A minibinder against a phosphoglycerate mutase

The binder covers a pocket and its rim on a phosphoglycerate mutase from Gammaproteobacteria. Loops carrying polar and aromatic side chains line the pocket, and the neighboring helices present tryptophans, leucines and charged groups. All structures here are predictions, and each outcome is computed from them rather than measured.

Target sequence: MALYVVRHDETELTGCCYGQTDCNAKVPYEQTALRLQAALPQQPAVVVSSPLQRCRKLAETSYNKVPVIIEAAIAEVNFGDWEGQGWNDINRAELDRWAKTPTQFQFPNGESLEQFRMRVEGYYHQLWRKFDKQNVVVFTHAGVIRLWLALAANKSWETMLSCSVPYASVWCFEAATELSKASYQQIIK

Starting binder sequence: MSKEELERAFKNVKPLLSDESKEKFRKFIENNKDDSTLEEIKEYLKDEKDSLSIVYALLAHNFQ

Predicted structure:
Amino acid sequence: MALYVVRHDETELTGCCYGQTDCNAKVPYEQTALRLQAALPQQPAVVVSSPLQRCRKLAETSYNKVPVIIEAAIAEVNFGDWEGQGWNDINRAELDRWAKTPTQFQFPNGESLEQFRMRVEGYYHQLWRKFDKQNVVVFTHAGVIRLWLALAANKSWETMLSCSVPYASVWCFEAATELSKASYQQIIK
Amino acid sequence: MSKEELERAFKNVKPLLSDESKEKFRKFIENNKDDSTLEEIKEYLKDEKDSLSIVYALLAHNFQ
């Protein structure tokens, strides 16, 4: 399997916590899709997208003649009550608590990072089991990509939190003998 | 984290930082190679009152 993973482009809500708040990219989807075209396979066996429109619309624009499967497991973190707030407006003590345990936190009325890890890691392994020797394209978010990079590199999630995953970047993961270990390459910066 | 990502994080937390912390973080960015880890940033800023605000900004960039 060659797994191509795309981060959505920059959003209208830069500077705010938006998570599963369904905002759009601020760059026109057709413009982003055109830029990514040369890095993506023309006829993948499957195209999968986060349900959030900043991913879904990019996927549908990029692959207007191939069905796009919507997968909730690769949606961004649900930040709960924090969503819609500017980062400077969120309760400081809660932010400080999160910063101390960056991969172990329960967002108020949202999801825990343990729940996020479980759904995202589970879907990574599901893709590798299901689509042997096929090209797969996935449109998702930076948090998902960083966790998948950690799995492929056999590194801790915390180690990979500082990994650069630019807006509208493309990452190619290629098969290894072990599901927890794959080679990856950033194709689009 | 790249230099560009650190610059973006700095803009997001700048209103929350003391003048001393602003200068320290700016120097970190200027002297930084393009592959800073959260542990390096935390260590550089460990004695600053604003260090957690900077770490939180970096975490905010990891999701979304």

The binder has 64 residues and meets the target mainly through its fourth helix and short C-terminal tail. Each variant is compared with the baseline, the best design so far. Changed residues always belong to the binder, and the partners they contact belong to the target.

The first variant combines S36Q and Q64R. The loop residue S36 only grazes the target's S162. The terminal Q64 hydrogen-bonds to the backbone of C16, Y18 and G19, uses its own backbone to bond to H8 and E76, and rests against C17, Y18 and F79. Predicted affinity falls, and no reliable binding pose emerges. Disturbing the well-connected terminus seems the likelier cause.

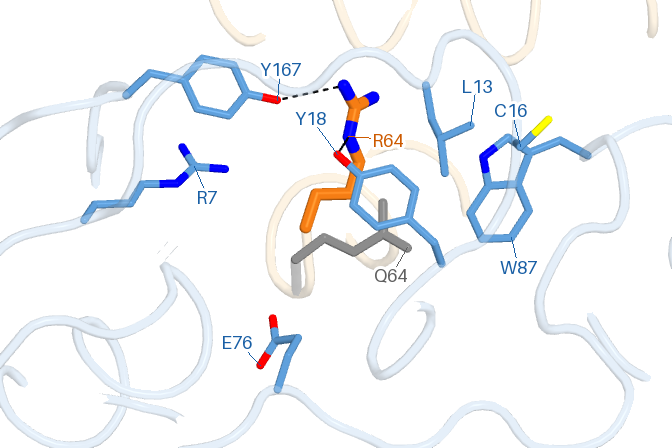
Q64R near the target's R7, C16, Y18 and E76, with the old side chain gray, the new one orange and target residues blue. Here and below, any dashes link polar atoms that lie close in one sampled model; only those that persist from model to model count as bonds in the text.

Next come L16I and L38N. L16, in the first helix, brushes N88 and R92, while L38, in the third, lies against L161. The pair lowers predicted affinity and leaves the placement uncertain. Asparagine may be a poor partner for the nonpolar L161, though its effect cannot be separated from that of L16I.

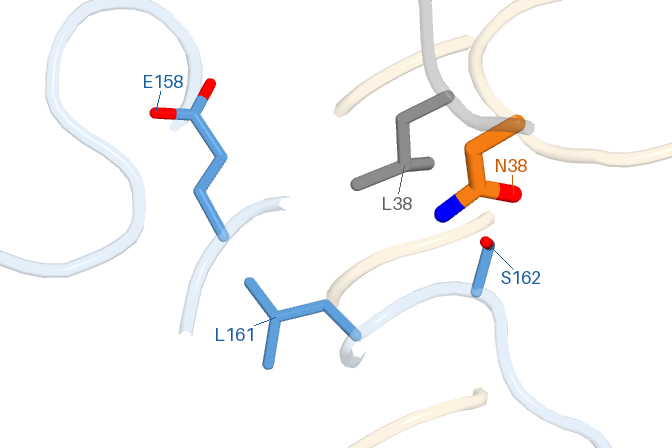
L38N beside the target's E158, L161 and S162.

V13Q alters a first-helix residue that hardly reaches N88, and Q64Y replaces the glutamine bonded to the target's loop backbone. Predicted affinity drops, with no dependable pose. A rigid ring may be unable to reproduce the amide's hydrogen bonds.

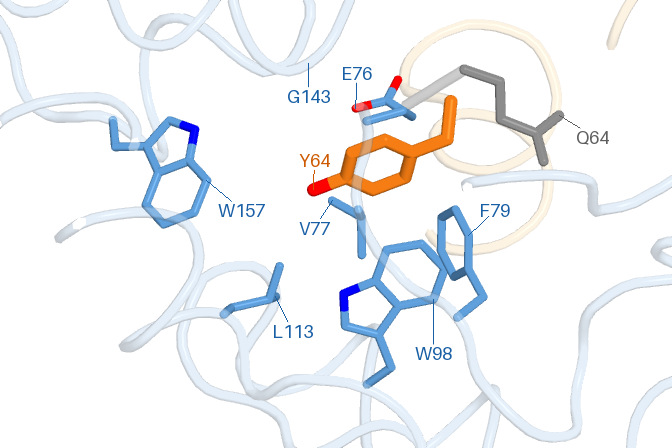
Q64Y with the target's E76, V77, F79 and W98.

Q64R is then made alone, exchanging the amide that bonds to C16, Y18 and G19 for a longer, charged group. Predicted affinity falls, and the model cannot place the binder with confidence. In the starting design, this change is therefore sufficient to unsettle the complex.

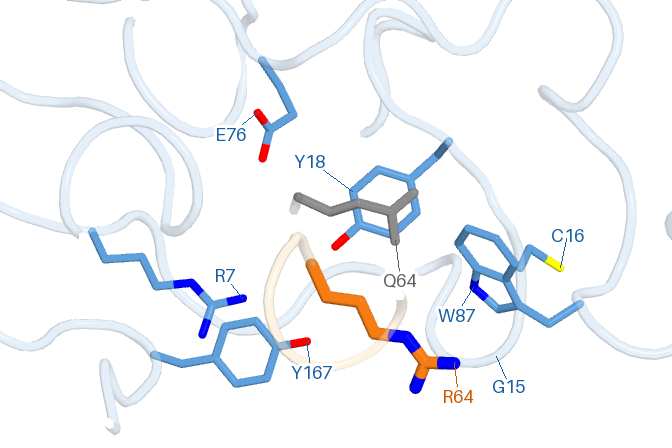
Q64R, overlaid on the baseline pose, near the target's R7, C16, Y18 and E76.

Another variant pairs E5L with Q64V. E5, in the first helix, touches and hydrogen-bonds to S164, and Q64 holds its network in the pocket. The result is a fall in predicted affinity, without a trustworthy pose. Neither new side chain can form hydrogen bonds, which may account for the loss.

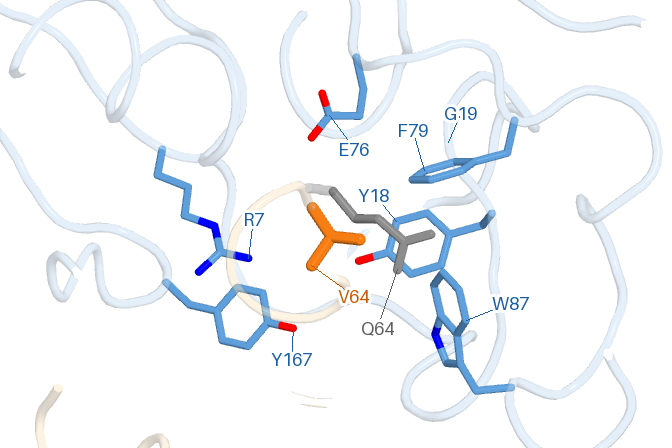
Q64V, overlaid on the baseline pose, among the target's Y18, G19, E76 and F79.

L16M and Y56A change neighboring helices. L16 has only its faint contact with N88 and R92, whereas Y56, in the fourth helix, lies against W87 and L95 and hydrogen-bonds to the W87 backbone. Predicted affinity rises, and both changes enter the baseline. M16 packs against N88 and L95 and forms a backbone hydrogen bond with R92, while A56 still touches L95. The binder's P15 now meets N88, its D50 forms a salt bridge with R92, and its S53 bonds to D96. Removing the bulky ring may let both helices settle against the target, with flexible methionine filling in, but neither change is tested alone.

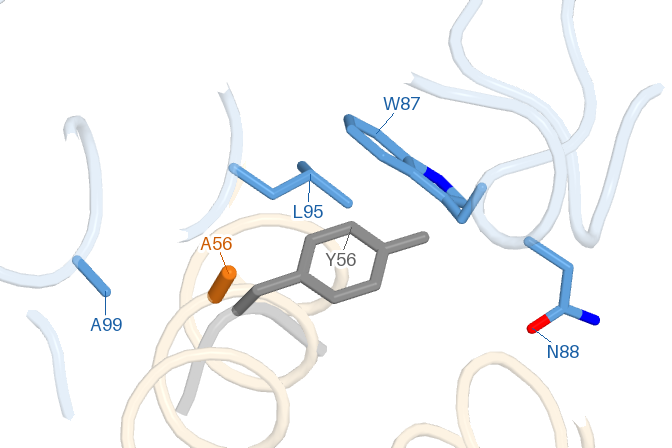
Y56A beside the target's W87, N88, L95 and A99.

F63L shrinks a tail residue enclosed by V77, F79, W98, L113, G143, W157 and L161. Predicted affinity holds about level, so the baseline stays. Leucine retains F79 and W98 and adds a backbone hydrogen bond with G143. A smaller hydrophobic group apparently serves here despite reaching less of the cavity.

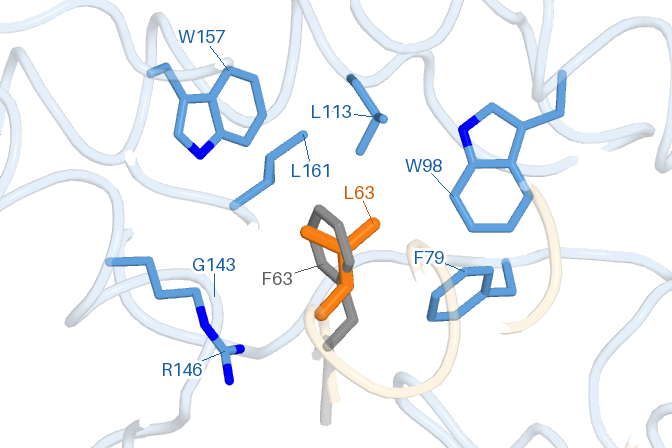
L63 from the change F63L, among the target's F79, W98, L113 and W157.

D50K reverses the charge of the loop residue that pairs with R92. Predicted affinity declines. Lysine finds no lasting partner, and the binder's P15 and M16 lose their contacts with N88, as well as the bond from M16 to R92. The salt bridge probably helps to seat this whole edge of the interface.

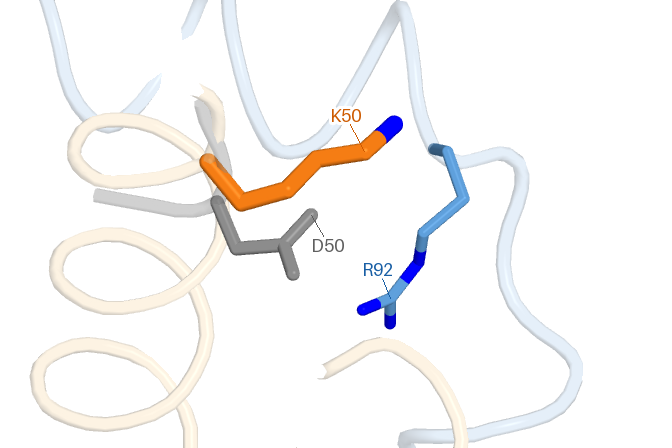
D50K opposite the target's R92.

N62E and Q64K are made together. N62, at the end of the fourth helix, packs against R146 and hydrogen-bonds to it and to the L161 backbone, while Q64 bonds to the pocket loop. Predicted affinity falls. E62 gains a salt bridge with R146 but gives up the bond to L161. K64 keeps the backbone bonds to H8 and E76 and adds one to A142, yet loses those to C16, Y18 and G19. The new charge pair seems not to compensate for the lost hydrogen bonds.

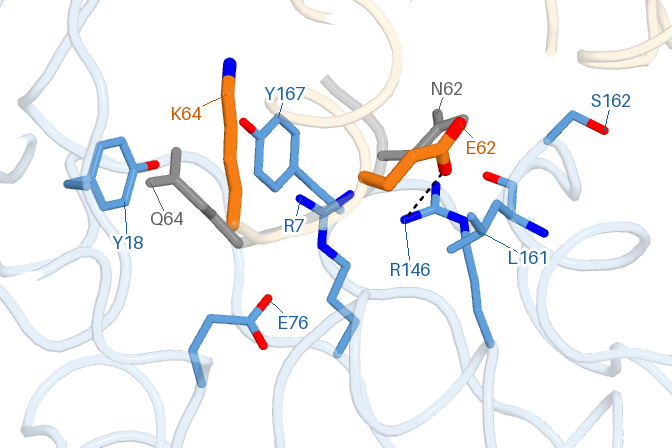
Q64K and N62E with the target's R7, Y18, E76, R146 and L161.

R8A trims a first-helix arginine that just reaches Y167. There is little change in predicted affinity, and the baseline stands. Alanine has no persistent contact, suggesting that the arginine contributes little at this stage.

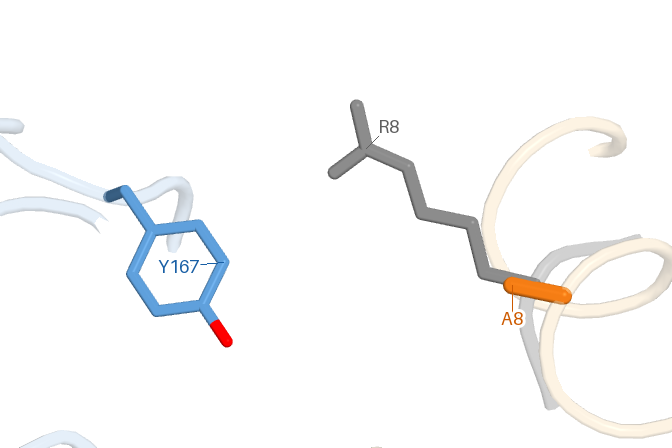
R8A near the target's Y167.

E5F and Q64L put hydrophobic groups in place of the glutamate bonded to S164 and the glutamine bonded to the pocket loop. Predicted affinity goes down. F5 makes no regular contact, while L64 lies against Y18 and W87 and bonds to R7 through its backbone. The nonpolar packing appears insufficient to replace the polar contacts lost at the two sites.

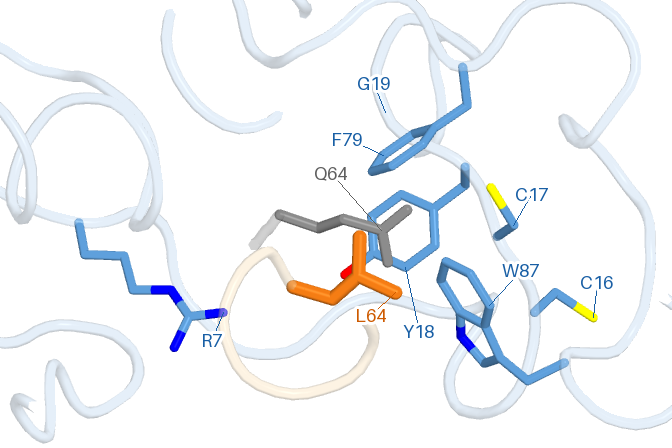
Q64L among the target's R7, C16, Y18, F79 and W87.

The next changes are N12E and L59V. N12, in the first helix, has a backbone hydrogen bond with N88, and L59, in the fourth, sits on W98, P102 and L161. Predicted affinity is essentially unchanged, and neither is kept. E12 preserves the bond and touches G15, while valine meets the same partners as leucine, which plausibly explains the even result.

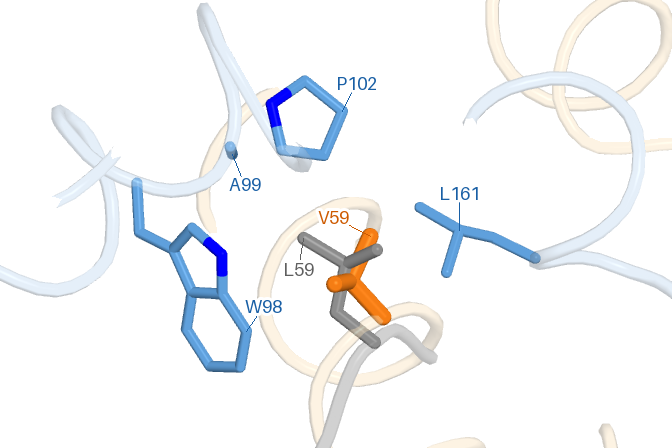
L59V against the target's W98, A99, P102 and L161.

N12S shortens the asparagine whose backbone bonds to N88. This raises predicted affinity, and serine joins the baseline. S12 keeps that bond and adds another to N88 through its hydroxyl. Elsewhere, the binder's M16 packs against R92 and its F63 bonds to the G143 backbone, although P15 leaves N88 and N62 no longer packs on R146. A compact polar side chain seems to fit this rim well.

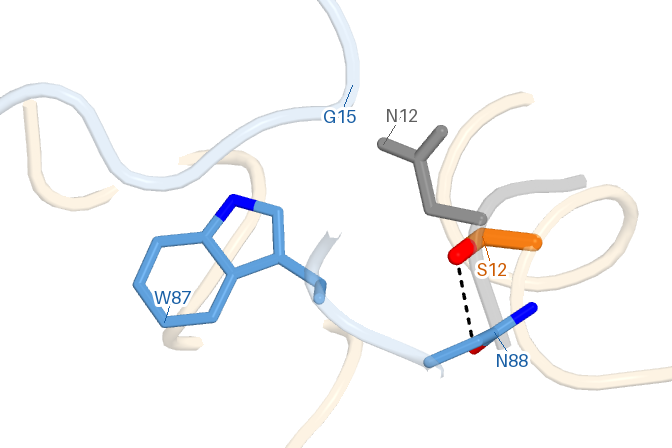
N12S beside the target's G15, W87 and N88.

S12D and N62L follow. S12 has its bonds to N88, and N62 has a backbone bond to R146. Predicted affinity falls sharply. D12 only skims G15, W87 and N88, while L62 keeps the backbone bond and packs against R146, L161 and S162. The binder also loses the packing of M16 on R92 and a salt bridge from K42 to the target's E158. Losing the hold on N88 may matter, but charge alone is a doubtful explanation, since glutamate at position 12 was tolerated.

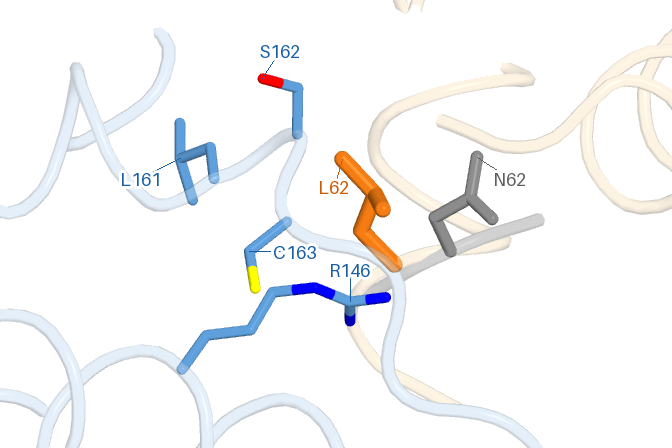
N62L beside the target's R146, L161, S162 and C163.

P15V is combined with Q64R. P15, in the first helix, now has no stable target contact, and Q64 bonds to C16, Y18 and G19 and packs against Y18, E76 and F79. Predicted affinity rises, and both changes are carried forward. V15 forms a backbone hydrogen bond with N88. R64 bonds to C16, lies on Y18 and uses its backbone to engage R7, E76 and A142. New salt bridges link the binder's E5 to R146 and its R8 to the target's E10. Replacing proline may allow a more regular first helix. Since Q64R lowered predicted affinity in the starting design, its effect may depend on the other changes, or P15V may be outweighing a cost.

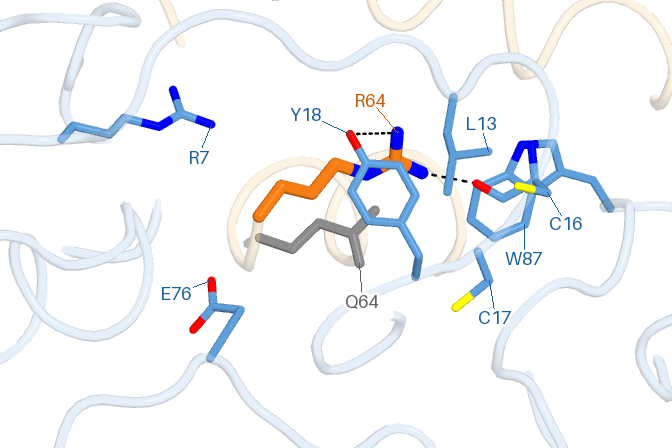
Q64R among the target's R7, C16, C17, Y18 and E76.

L52P and N62L alter opposite ends of the fourth helix. L52 rests on D96, A99 and K100, while N62 packs against R146 and bonds to G143, R146 and L161. Predicted affinity falls. Proline touches only D96, and L62 packs on R146 and L161 but lacks the bonds to G143 and L161. Either the reduced coverage or the missing hydrogen bonds could be responsible.

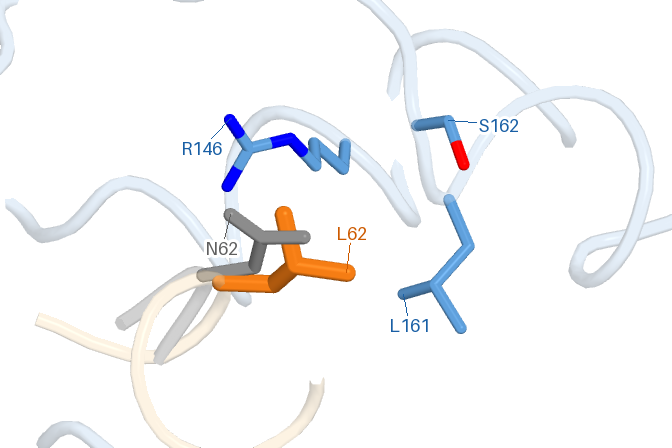
N62L with the target's R146, L161 and S162.

A57G and L59M both lie within the fourth helix, where A57 touches W87 and L59 sits on W98, P102 and L161. Predicted affinity falls steeply, and the binder shifts position. G57 has no consistent contact, and M59 trades L161 for A99. The binder's F63 and R64 now meet W87, while its M1 and E5 lose bonds to S162, R146 and V165. Glycine may loosen the helix, though methionine could also drive the displacement.

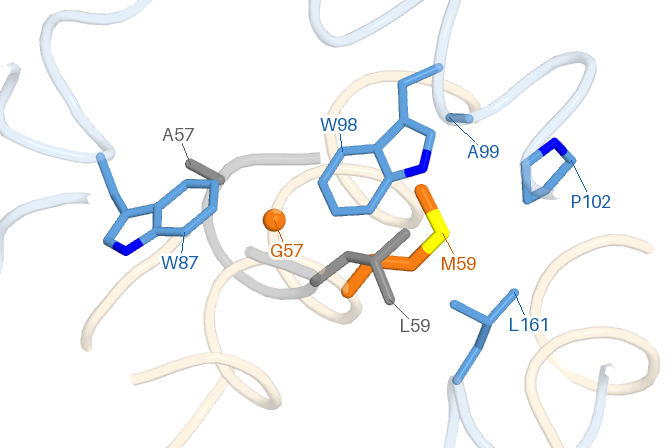
L59M and A57G with the target's W87, W98, A99, P102 and L161.

The best design overall carries N12S, P15V, L16M, Y56A and Q64R. Its modelled interface is confident, and its predicted affinity is far above that of the start.

Final binder sequence: MSKEELERAFKSVKVMLSDESKEKFRKFIENNKDDSTLEEIKEYLKDEKDSLSIVAALLAHNFR

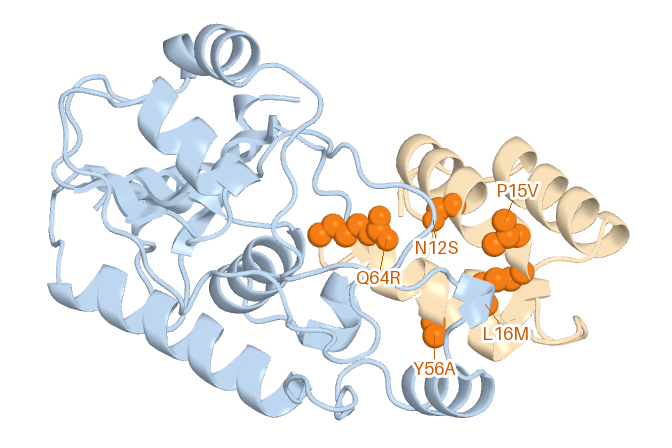
The final complex, with the target pale blue, the binder pale orange and side chains that differ from the start shown as orange spheres.

The predictions favor a binder that lays a nonpolar helical face across the target's W87, L95, W98 and L161. Alanines at binder positions 56, 57 and 60 and leucine at 59 supply that face, and valine at 59 appears acceptable. Position 63 fills the adjoining cavity with phenylalanine or leucine. Along the rim, the models favor aspartate at 50 opposite R92 and a small polar serine at 12, which bonds to W87 in the final design. Valine at 15 and methionine at 16 also suit the rim, though each arrived with another change.

Around the pocket, the favored side chains form hydrogen bonds: glutamate at 5, asparagine at 62, and glutamine or, in the final setting only, arginine at 64. The clearest thing to avoid is a positive charge at 50. Hydrophobic replacements at 5, 62 or 64, aspartate at 12, proline at 52 and glycine at 57 also warrant caution, although each lowered predicted affinity only as part of a pair.